Q: How does a small binder hold a surface where oily side chains lie among charged ones, covering the former without stranding the latter away from water? The target is a response regulator receiver domain-containing protein from Nannocystis, and the design is a 67-residue minibinder.

Target sequence: MPTILIIEDQSEIRGITAVLLRREGYIVEEARSGEEALTFLRHSDRDPCLILVDLMMPVLGDWDVVDALRDEDRILALPVVVLSAAHPKVAPPGIAAFVRKPIDFDLLLGLVRRYCGPGAGG

Starting binder: PTAEERRQAAIFTTSEYYGTFKQGVRYYERIVAEVGPGNTPPDVADVLRRARKYKAYYGALLARLKA

The two are predicted to dock like this:
């Protein structure tokens, strides 16, 4: 079962995205912060096929989440996709893709299928 | 940050939330149309109701921030 980890502080945004992916046949794990995500990853014996990081305002610390994920060798190997209103001119190392917001859910599913295959293990 | 900087940051964040809920509404309304309104799965019905609520909320807030 392909598992996707969503990191998104806004519970309502996280909820609509989680329903999307679960309906497509993925297991979805949810985290409100980078620290919550790291706790999950450290205690899980199964790696997600993809980590989605939704860098929503308000504020600073958006890249702190990405930096924290990259501090561990195991987590460095996992594809990280950042959902952002801004697209940096130069992508930070270790980021698989940037997806511009507002999110087109059909485009998001295409990206997810690229990294995870079809839902339900394909 | 100044009051204007806080206002612009709020506009930015509110616009992104509004846009995301708008896309969510669009996506889930398509599912409802495909299955027929009387056949809507409960999880789709719930998430669509919530997405519409937050789309309306953030749309109104955005209008106020830009006024």
């Amino acid at each position: 079962m392909p598992t996707i980890l969503i990191i998104e502080d806004q519970s309502e945004i996280r909820g609509i995205t989680a329903v999307l992916l679960r309906r497509e046949g993925y297991i979805v794990e949810e985290a409100r912060s980078g620290e919550e995500a790291l706790t999950f990853l450290r205690h899980s014996d199964r790696d997600p096929c993809l980590i989605l990081v939704d860098l929503m305002m308000p504020v600073l610390g958006d890249w702190d989440v990405v930096d924290a994920l990259r501090d561990e060798d195991r987590i460095l190997a996992l594809p990280v996709v950042v959902l952002s209103a801004a697209h940096p001119k130069v992508a930070p190392p270790g980021i698989a893709a940037f997806v511009r917001k507002p999110i087109d859910f059909d485009l998001l599913l295409g990206l997810v299928r690229r990294y995870c295959g079809p839902g339900a293990g394909g | 940050p100044t009051a204007e900087e806080r206002r612009q940051a709020a506009i930015f964040t509110t616009s992104e939330y509004y846009g995301t809920f708008k896309q969510g509404v669009r996506y889930y309304e398509r599912i409802v149309a495909e299955v027929g309104p009387g056949n809507t799965p409960p999880d789709v019905a719930d998430v669509l109701r919530r997405a519409r609520k937050y789309k309306a909320y953030y749309g109104a807030l955005l209008a106020r921030l830009k006024a």

A: That depends on the fit of individual side chains. The structures here are models, and every effect on binding is a prediction drawn from them, with nothing measured.

Q: What does Gly24Phe/Tyr28Lys, in the binder's first helix, do to binding?

A: It weakens predicted binding. Neither the start nor this mutant has a reliable placement on the target, so contacts cannot explain why.

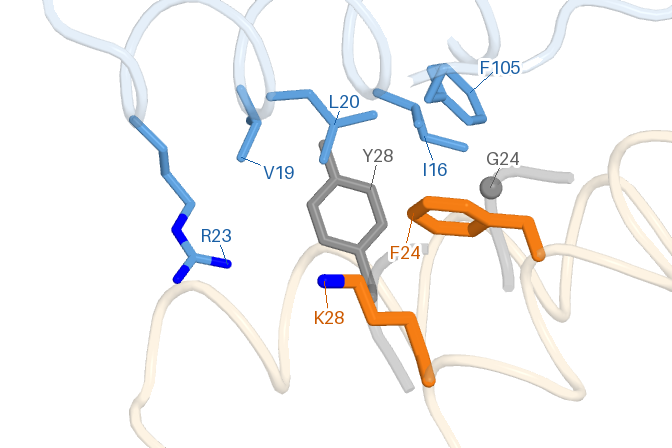
Gly24Phe/Tyr28Lys with target Ile16, Val19, Leu20, Arg23 and Phe105, showing old side chains in gray, new ones in orange and target residues in blue. These views use one predicted model apiece and draw its polar contacts as dashes; the text follows the consensus of the predictions, so the two can differ.

Q: Does Ile31Lys/Ala51Arg, adding a positive charge to each of the first and second helices, hold onto the target as well as the start?

A: No, it is predicted to hold less well, and its placement is also uncertain.

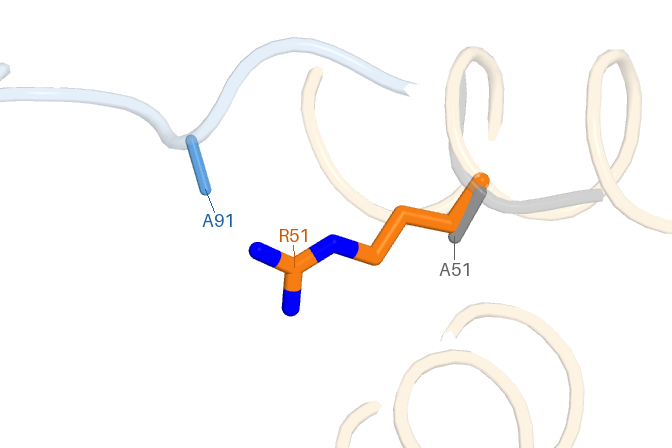
Ala51Arg with target Ala91, the old binder overlaid on the new pose.

Q: True or false: Phe21Leu, trading a first-helix ring for a branched chain, makes a weaker binder.

A: True, by prediction, though there are no dependable contacts to interpret.

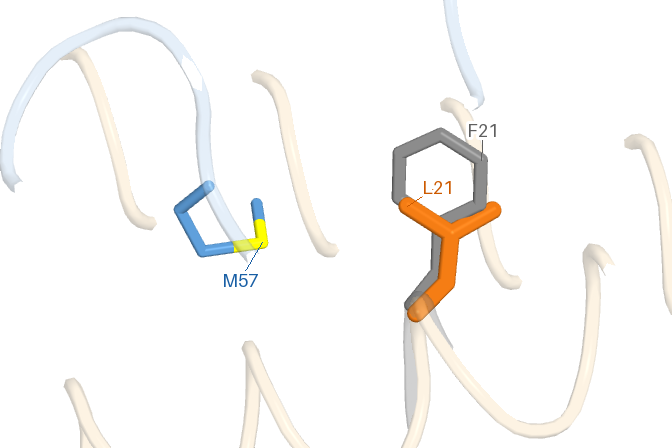
Phe21Leu with target Met57, the old binder overlaid on the new pose.

Q: Can you tell me whether Arg30Tyr, replacing a first-helix charge with a ring, improves affinity?

A: No, predicted affinity drops, and the binding geometry stays unresolved.

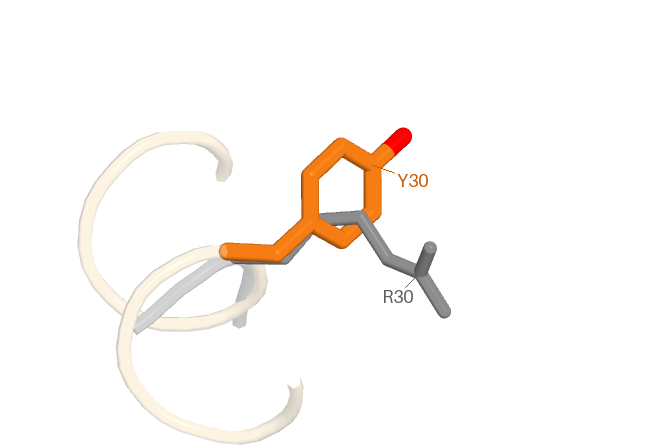
Arg30Tyr, the old binder overlaid on the new pose.

Q: Does Tyr17Gln, putting an amide in place of a first-helix ring, weaken or strengthen binding?

A: It weakens modelled binding, again without a trustworthy placement. The start remains the current lead.

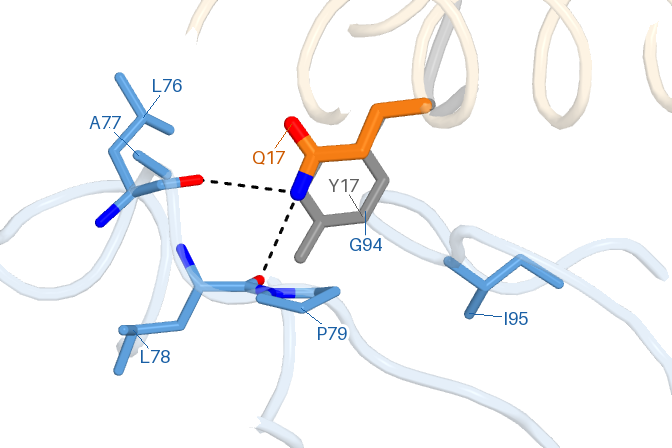
Tyr17Gln with target Leu76, Ala77, Leu78 and Pro79, the old binder overlaid on the new pose.

Q: What does Gln23Asn, shortening a first-helix side chain by one carbon, do to binding?

A: It greatly strengthens predicted binding, and this mutant becomes the current lead. The complex is now well defined, with binder Asn23 hydrogen-bonding to the backbone of target Ile103 and resting against target Phe105. Hydrogen bonds are sensitive to distance and angle, so the shorter chain probably places its amide better against this loop.

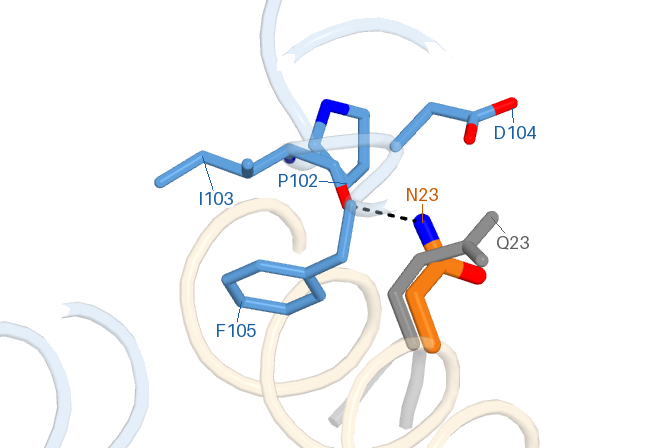
Gln23Asn with target Pro102, Ile103, Asp104 and Phe105.

Q: Binder Tyr27, in the first helix, lies against target Leu20, Phe105 and Asp106. Does the Tyr27Leu mutant hold on as well as the current lead?

A: No, its predicted hold is far weaker, so tyrosine stays. The mutant cannot be placed reliably. In this version of the binder, the ring's broad surface may be hard to spare.

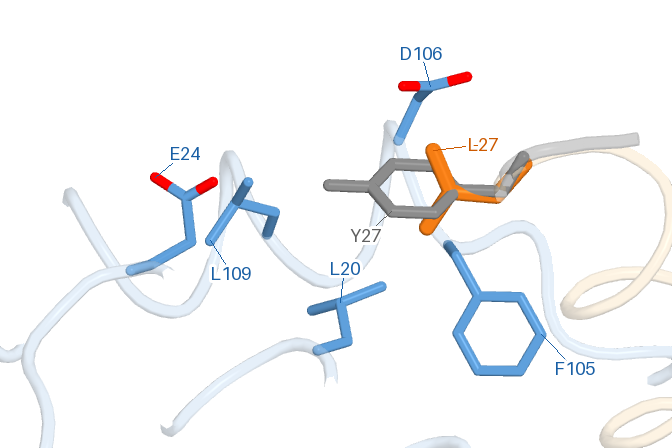
Tyr27Leu, overlaid on the earlier pose, with target Leu20, Phe105 and Asp106.

Q: Binder Tyr17 now sits against target Gln10, Ile13 and Met56. True or false: Tyr17Gln weakens the current lead.

A: True, and the predicted loss is large. Gln17 hydrogen-bonds to target Gln10, but the ring's packing is gone, as is that of binder Glu16 on target Lys101 and binder Ala51 on target Ile16. A polar amide may suit this partly oily patch poorly and shift the binder.

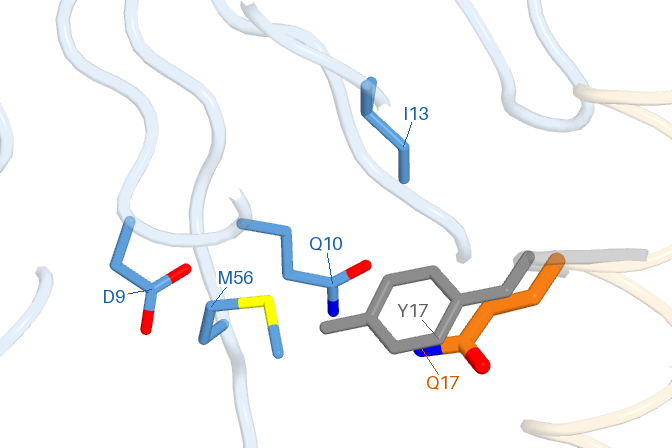
Tyr17Gln with target Asp9, Gln10, Ile13 and Met56.

Q: Binder Tyr58, in the second helix, only grazes target Gln10. Would Tyr58Arg improve affinity?

A: No, computed affinity drops steeply, and the placement becomes uncertain. So faint a contact does not explain the loss.

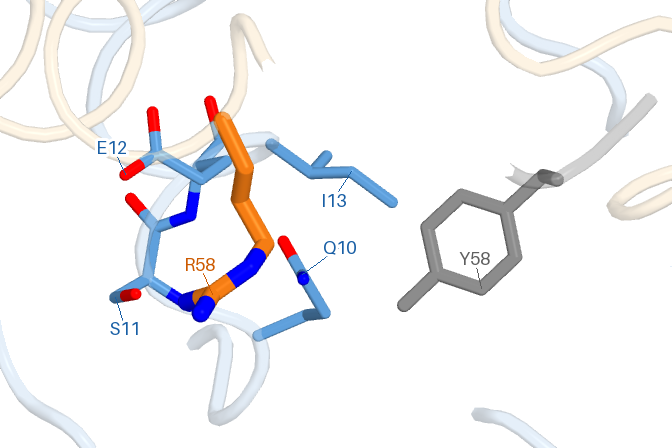
Tyr58Arg, overlaid on the earlier pose, with target Gln10, Ser11, Glu12 and Ile13.

Q: Binder Glu16, in the first helix, touches target Ala85 and Lys101, forming a salt bridge with the lysine. Does Glu16Ile weaken or strengthen binding?

A: It strengthens predicted binding and joins Gln23Asn in the current lead. The isoleucine keeps both neighbors and adds target Met56 and Pro102. Covering these nonpolar surfaces, including the lysine's carbon chain, probably repays the lost charge pair.

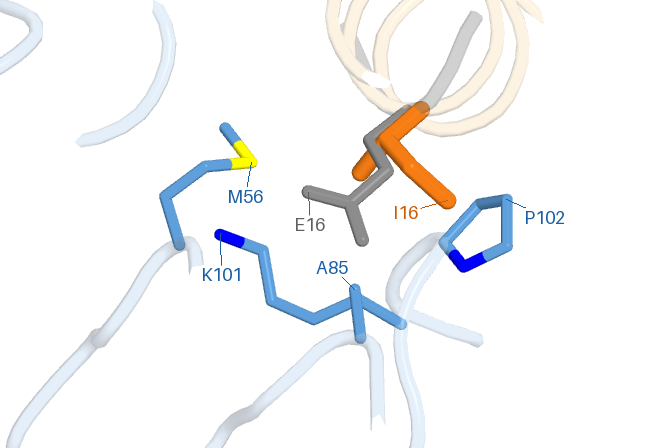
Glu16Ile with target Met56, Ala85, Lys101 and Pro102.

Q: Binder Arg30 forms a salt bridge with target Asp106. What does Arg30Lys do to binding?

A: Nothing notable; predicted binding holds steady. Lysine makes the same bridge, suggesting that positive charge matters more than exact shape here. The current lead keeps arginine.

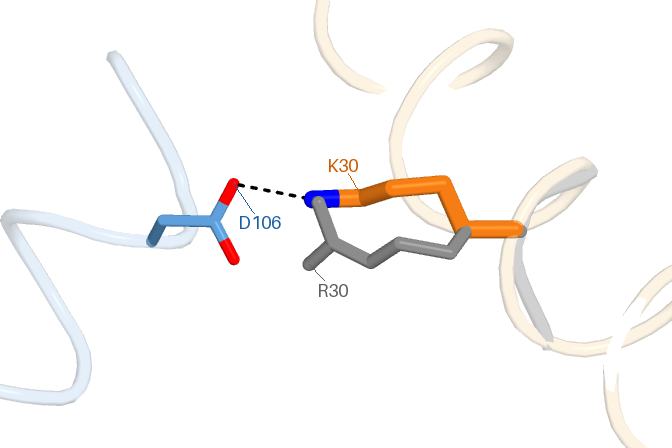
Arg30Lys with target Asp106.

Q: Binder Tyr17 meets target Gln10, Ile13 and Met56, while binder Phe21 meets target Glu12, Ile13 and Ile16. Does Tyr17Ala/Phe21Ala hold on as well as before?

A: No, it is predicted to hold far less well and has no settled placement. Removing both rings probably costs too much packing around target Ile13, but this pair cannot show either edit's share.

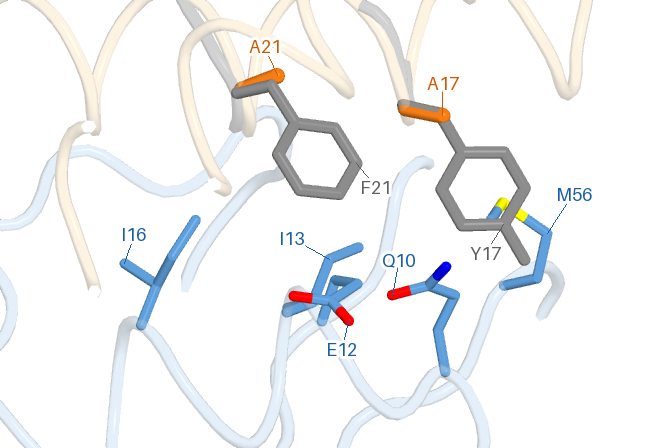
Tyr17Ala/Phe21Ala, overlaid on the earlier pose, with target Gln10, Glu12, Ile13, Ile16 and Met56.

Q: Binder Arg50, in the second helix, makes a salt bridge with target Glu12. True or false: Arg50Thr makes a weaker binder.

A: True, much weaker in the model. Threonine hardly reaches the glutamate, and binder Ala51 loses contact with target Ile16. A short, neutral side chain seems unable to replace arginine's reach and charge.

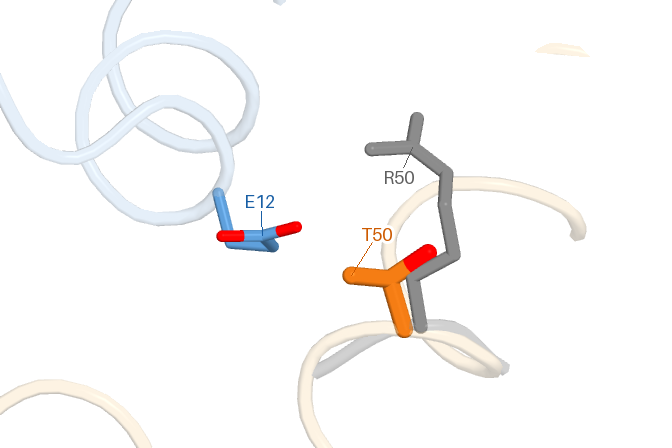
Arg50Thr with target Glu12.

Q: Binder Tyr27 contacts target Leu20, Phe105 and Asp106, and binder Tyr54, in the second helix, contacts target Glu12. Can you say whether Tyr27Leu/Tyr54Met improves affinity?

A: Yes, predicted affinity improves, and both edits enter the current lead. Leu27 keeps the oily partners, target Leu20 and Phe105, and Met54 lies against target Glu12. Binder Tyr28 stops packing against target Leu20, and binder Asp43 loses its bridge to target Arg23, so the contacts offer no clear reason for the gain. Since Tyr27Leu alone fares badly earlier, its effect apparently depends on context, whether Met54, the intervening Glu16Ile or both.

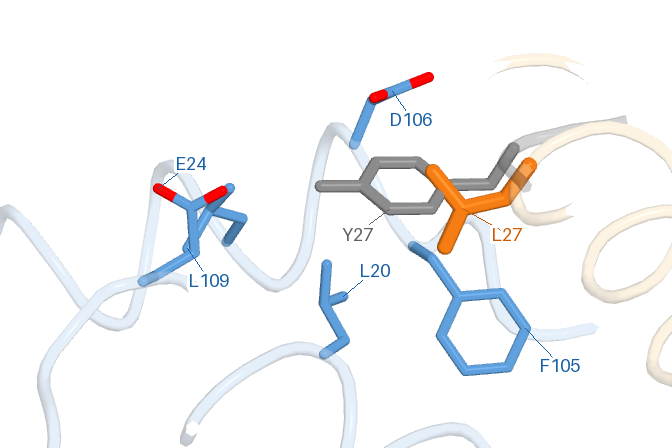
Tyr27Leu with target Leu20, Glu24, Phe105, Asp106 and Leu109.

Q: Binder Tyr28 hydrogen-bonds to the backbone of target Ile16 and Leu20 and leans on target Ile16 and Val19. Does Tyr28Asn weaken or strengthen binding?

A: It weakens computed binding. Asn28 merely brushes target Ile16, although binder Ile31 gains contact with target Arg23. Asparagine is probably too short to supply either the ring's packing or the hydroxyl's bonds.

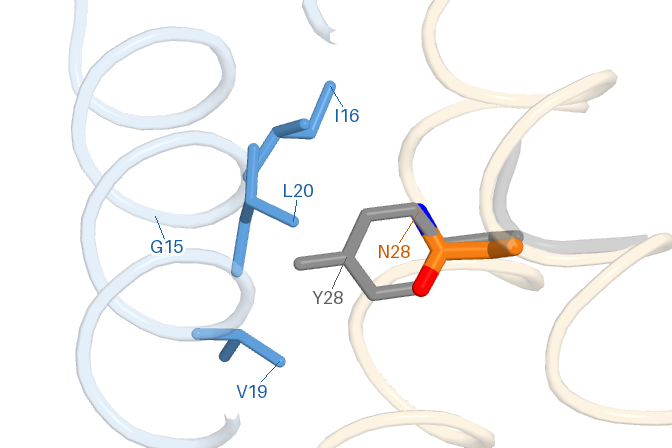
Tyr28Asn with target Gly15, Ile16, Val19 and Leu20.

Q: Binder Arg50 now runs along target Glu12 as well as pairing with its charge. What does Arg50His do to binding?

A: It sharply weakens predicted binding and leaves the placement in doubt. Like threonine, histidine is shorter than arginine, and it is mostly uncharged, which may explain why neither substitutes.

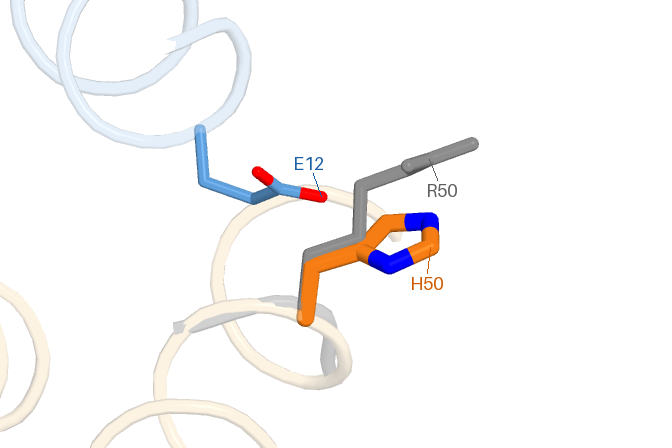
Arg50His, overlaid on the earlier pose, with target Glu12.

Q: Binder Arg30 still pairs with target Asp106. Does the Arg30His mutant hold on as well as the current lead?

A: No, its modelled hold is far weaker, with no reliable contacts to inspect. Together with the lysine and tyrosine results, this suggests that the position needs a dependable positive charge.

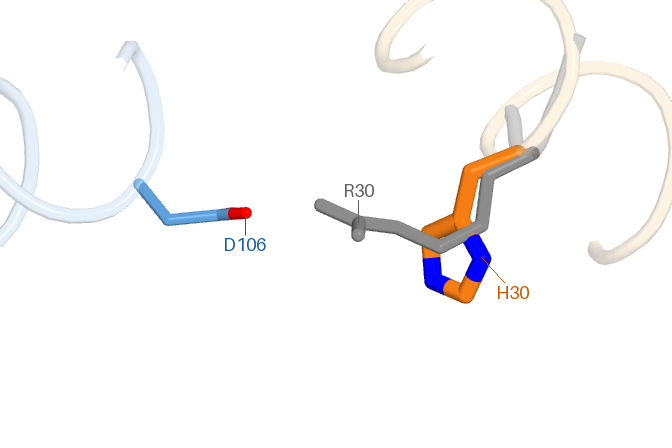
Arg30His, overlaid on the earlier pose, with target Asp106.

Q: Binder Tyr28 has its backbone hydrogen bonds and packing, while nearby binder Ile31 just skims target Arg23. True or false: Tyr28Phe/Ile31Glu makes a weaker binder.

A: True, it is predicted to be weaker. Phe28 rests on target Val19 and Leu20 without the hydrogen bonds. Glu31 bridges to target Arg23 but sits near the like charge of target Glu24. Binder Pro41 and Asp43 also engage that arginine, with Asp43 leaving target Val19. The missing hydroxyl, the repulsion or both could outweigh the new contacts.

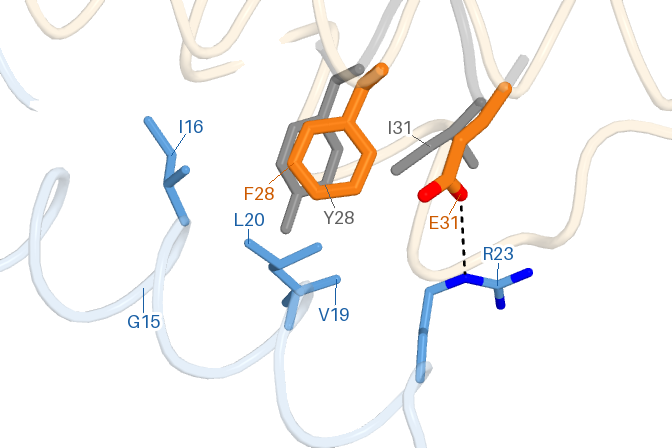
Tyr28Phe/Ile31Glu with target Gly15, Ile16, Val19, Leu20 and Arg23.

Q: Binder Tyr17 now touches target Ile13 and Met56. Would Tyr17Ala alone improve affinity?

A: No, predicted affinity is about the same, and the current lead stands. Ala17 makes no lasting target contact. Binder Thr13 moves from target Met56 to Met57, binder Ile16 leaves target Met56, and binder Arg50 loses its salt bridge. These losses leave the steady result unexplained, but they suggest that the ring is dispensable here and that Arg50 offers more than its bridge.

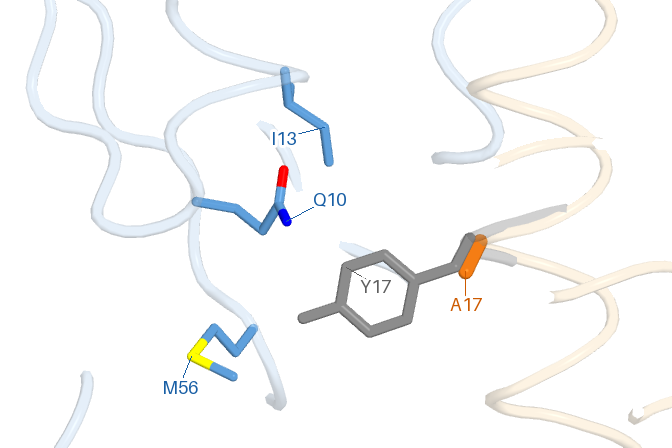
Tyr17Ala with target Gln10, Ile13 and Met56.

Q: Which design ranks best overall?

A: The one carrying Glu16Ile/Gln23Asn/Tyr27Leu/Tyr54Met. It is predicted to bind far better than the start, with a confidently modelled interface.

Its sequence: PTAEERRQAAIFTTSIYYGTFKNGVRLYERIVAEVGPGNTPPDVADVLRRARKMKAYYGALLARLKA

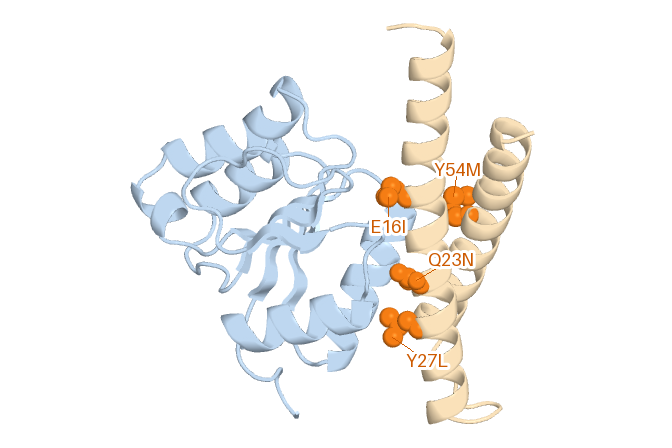
The whole final complex, with the target pale blue, the binder pale orange and side chains that differ from the start as orange spheres.

Q: What does this target want from a binder?

A: Along the binder's first helix, the predictions favor a short amide at 23 to bond with the backbone of target Ile103, as binder Thr20 also does. They favor a nonpolar side chain at 16 against target Met56, Ala85 and Pro102, tyrosine at 28 for packing and backbone bonds, and arginine or lysine at 30 opposite target Asp106. Binder Phe21, covering target Ile13 and Ile16, looks worth keeping, though the evidence is less direct. On the second helix, they favor arginine at 50 facing target Glu12, while Met54 is supported only together with binder Leu27.

They disfavor histidine at binder position 30 or 50, threonine at 50, asparagine at 28 and arginine at 58. They also disfavor glutamine at 17, although the best design tolerates alanine there, so a mismatched polar group may cost more than an absent ring.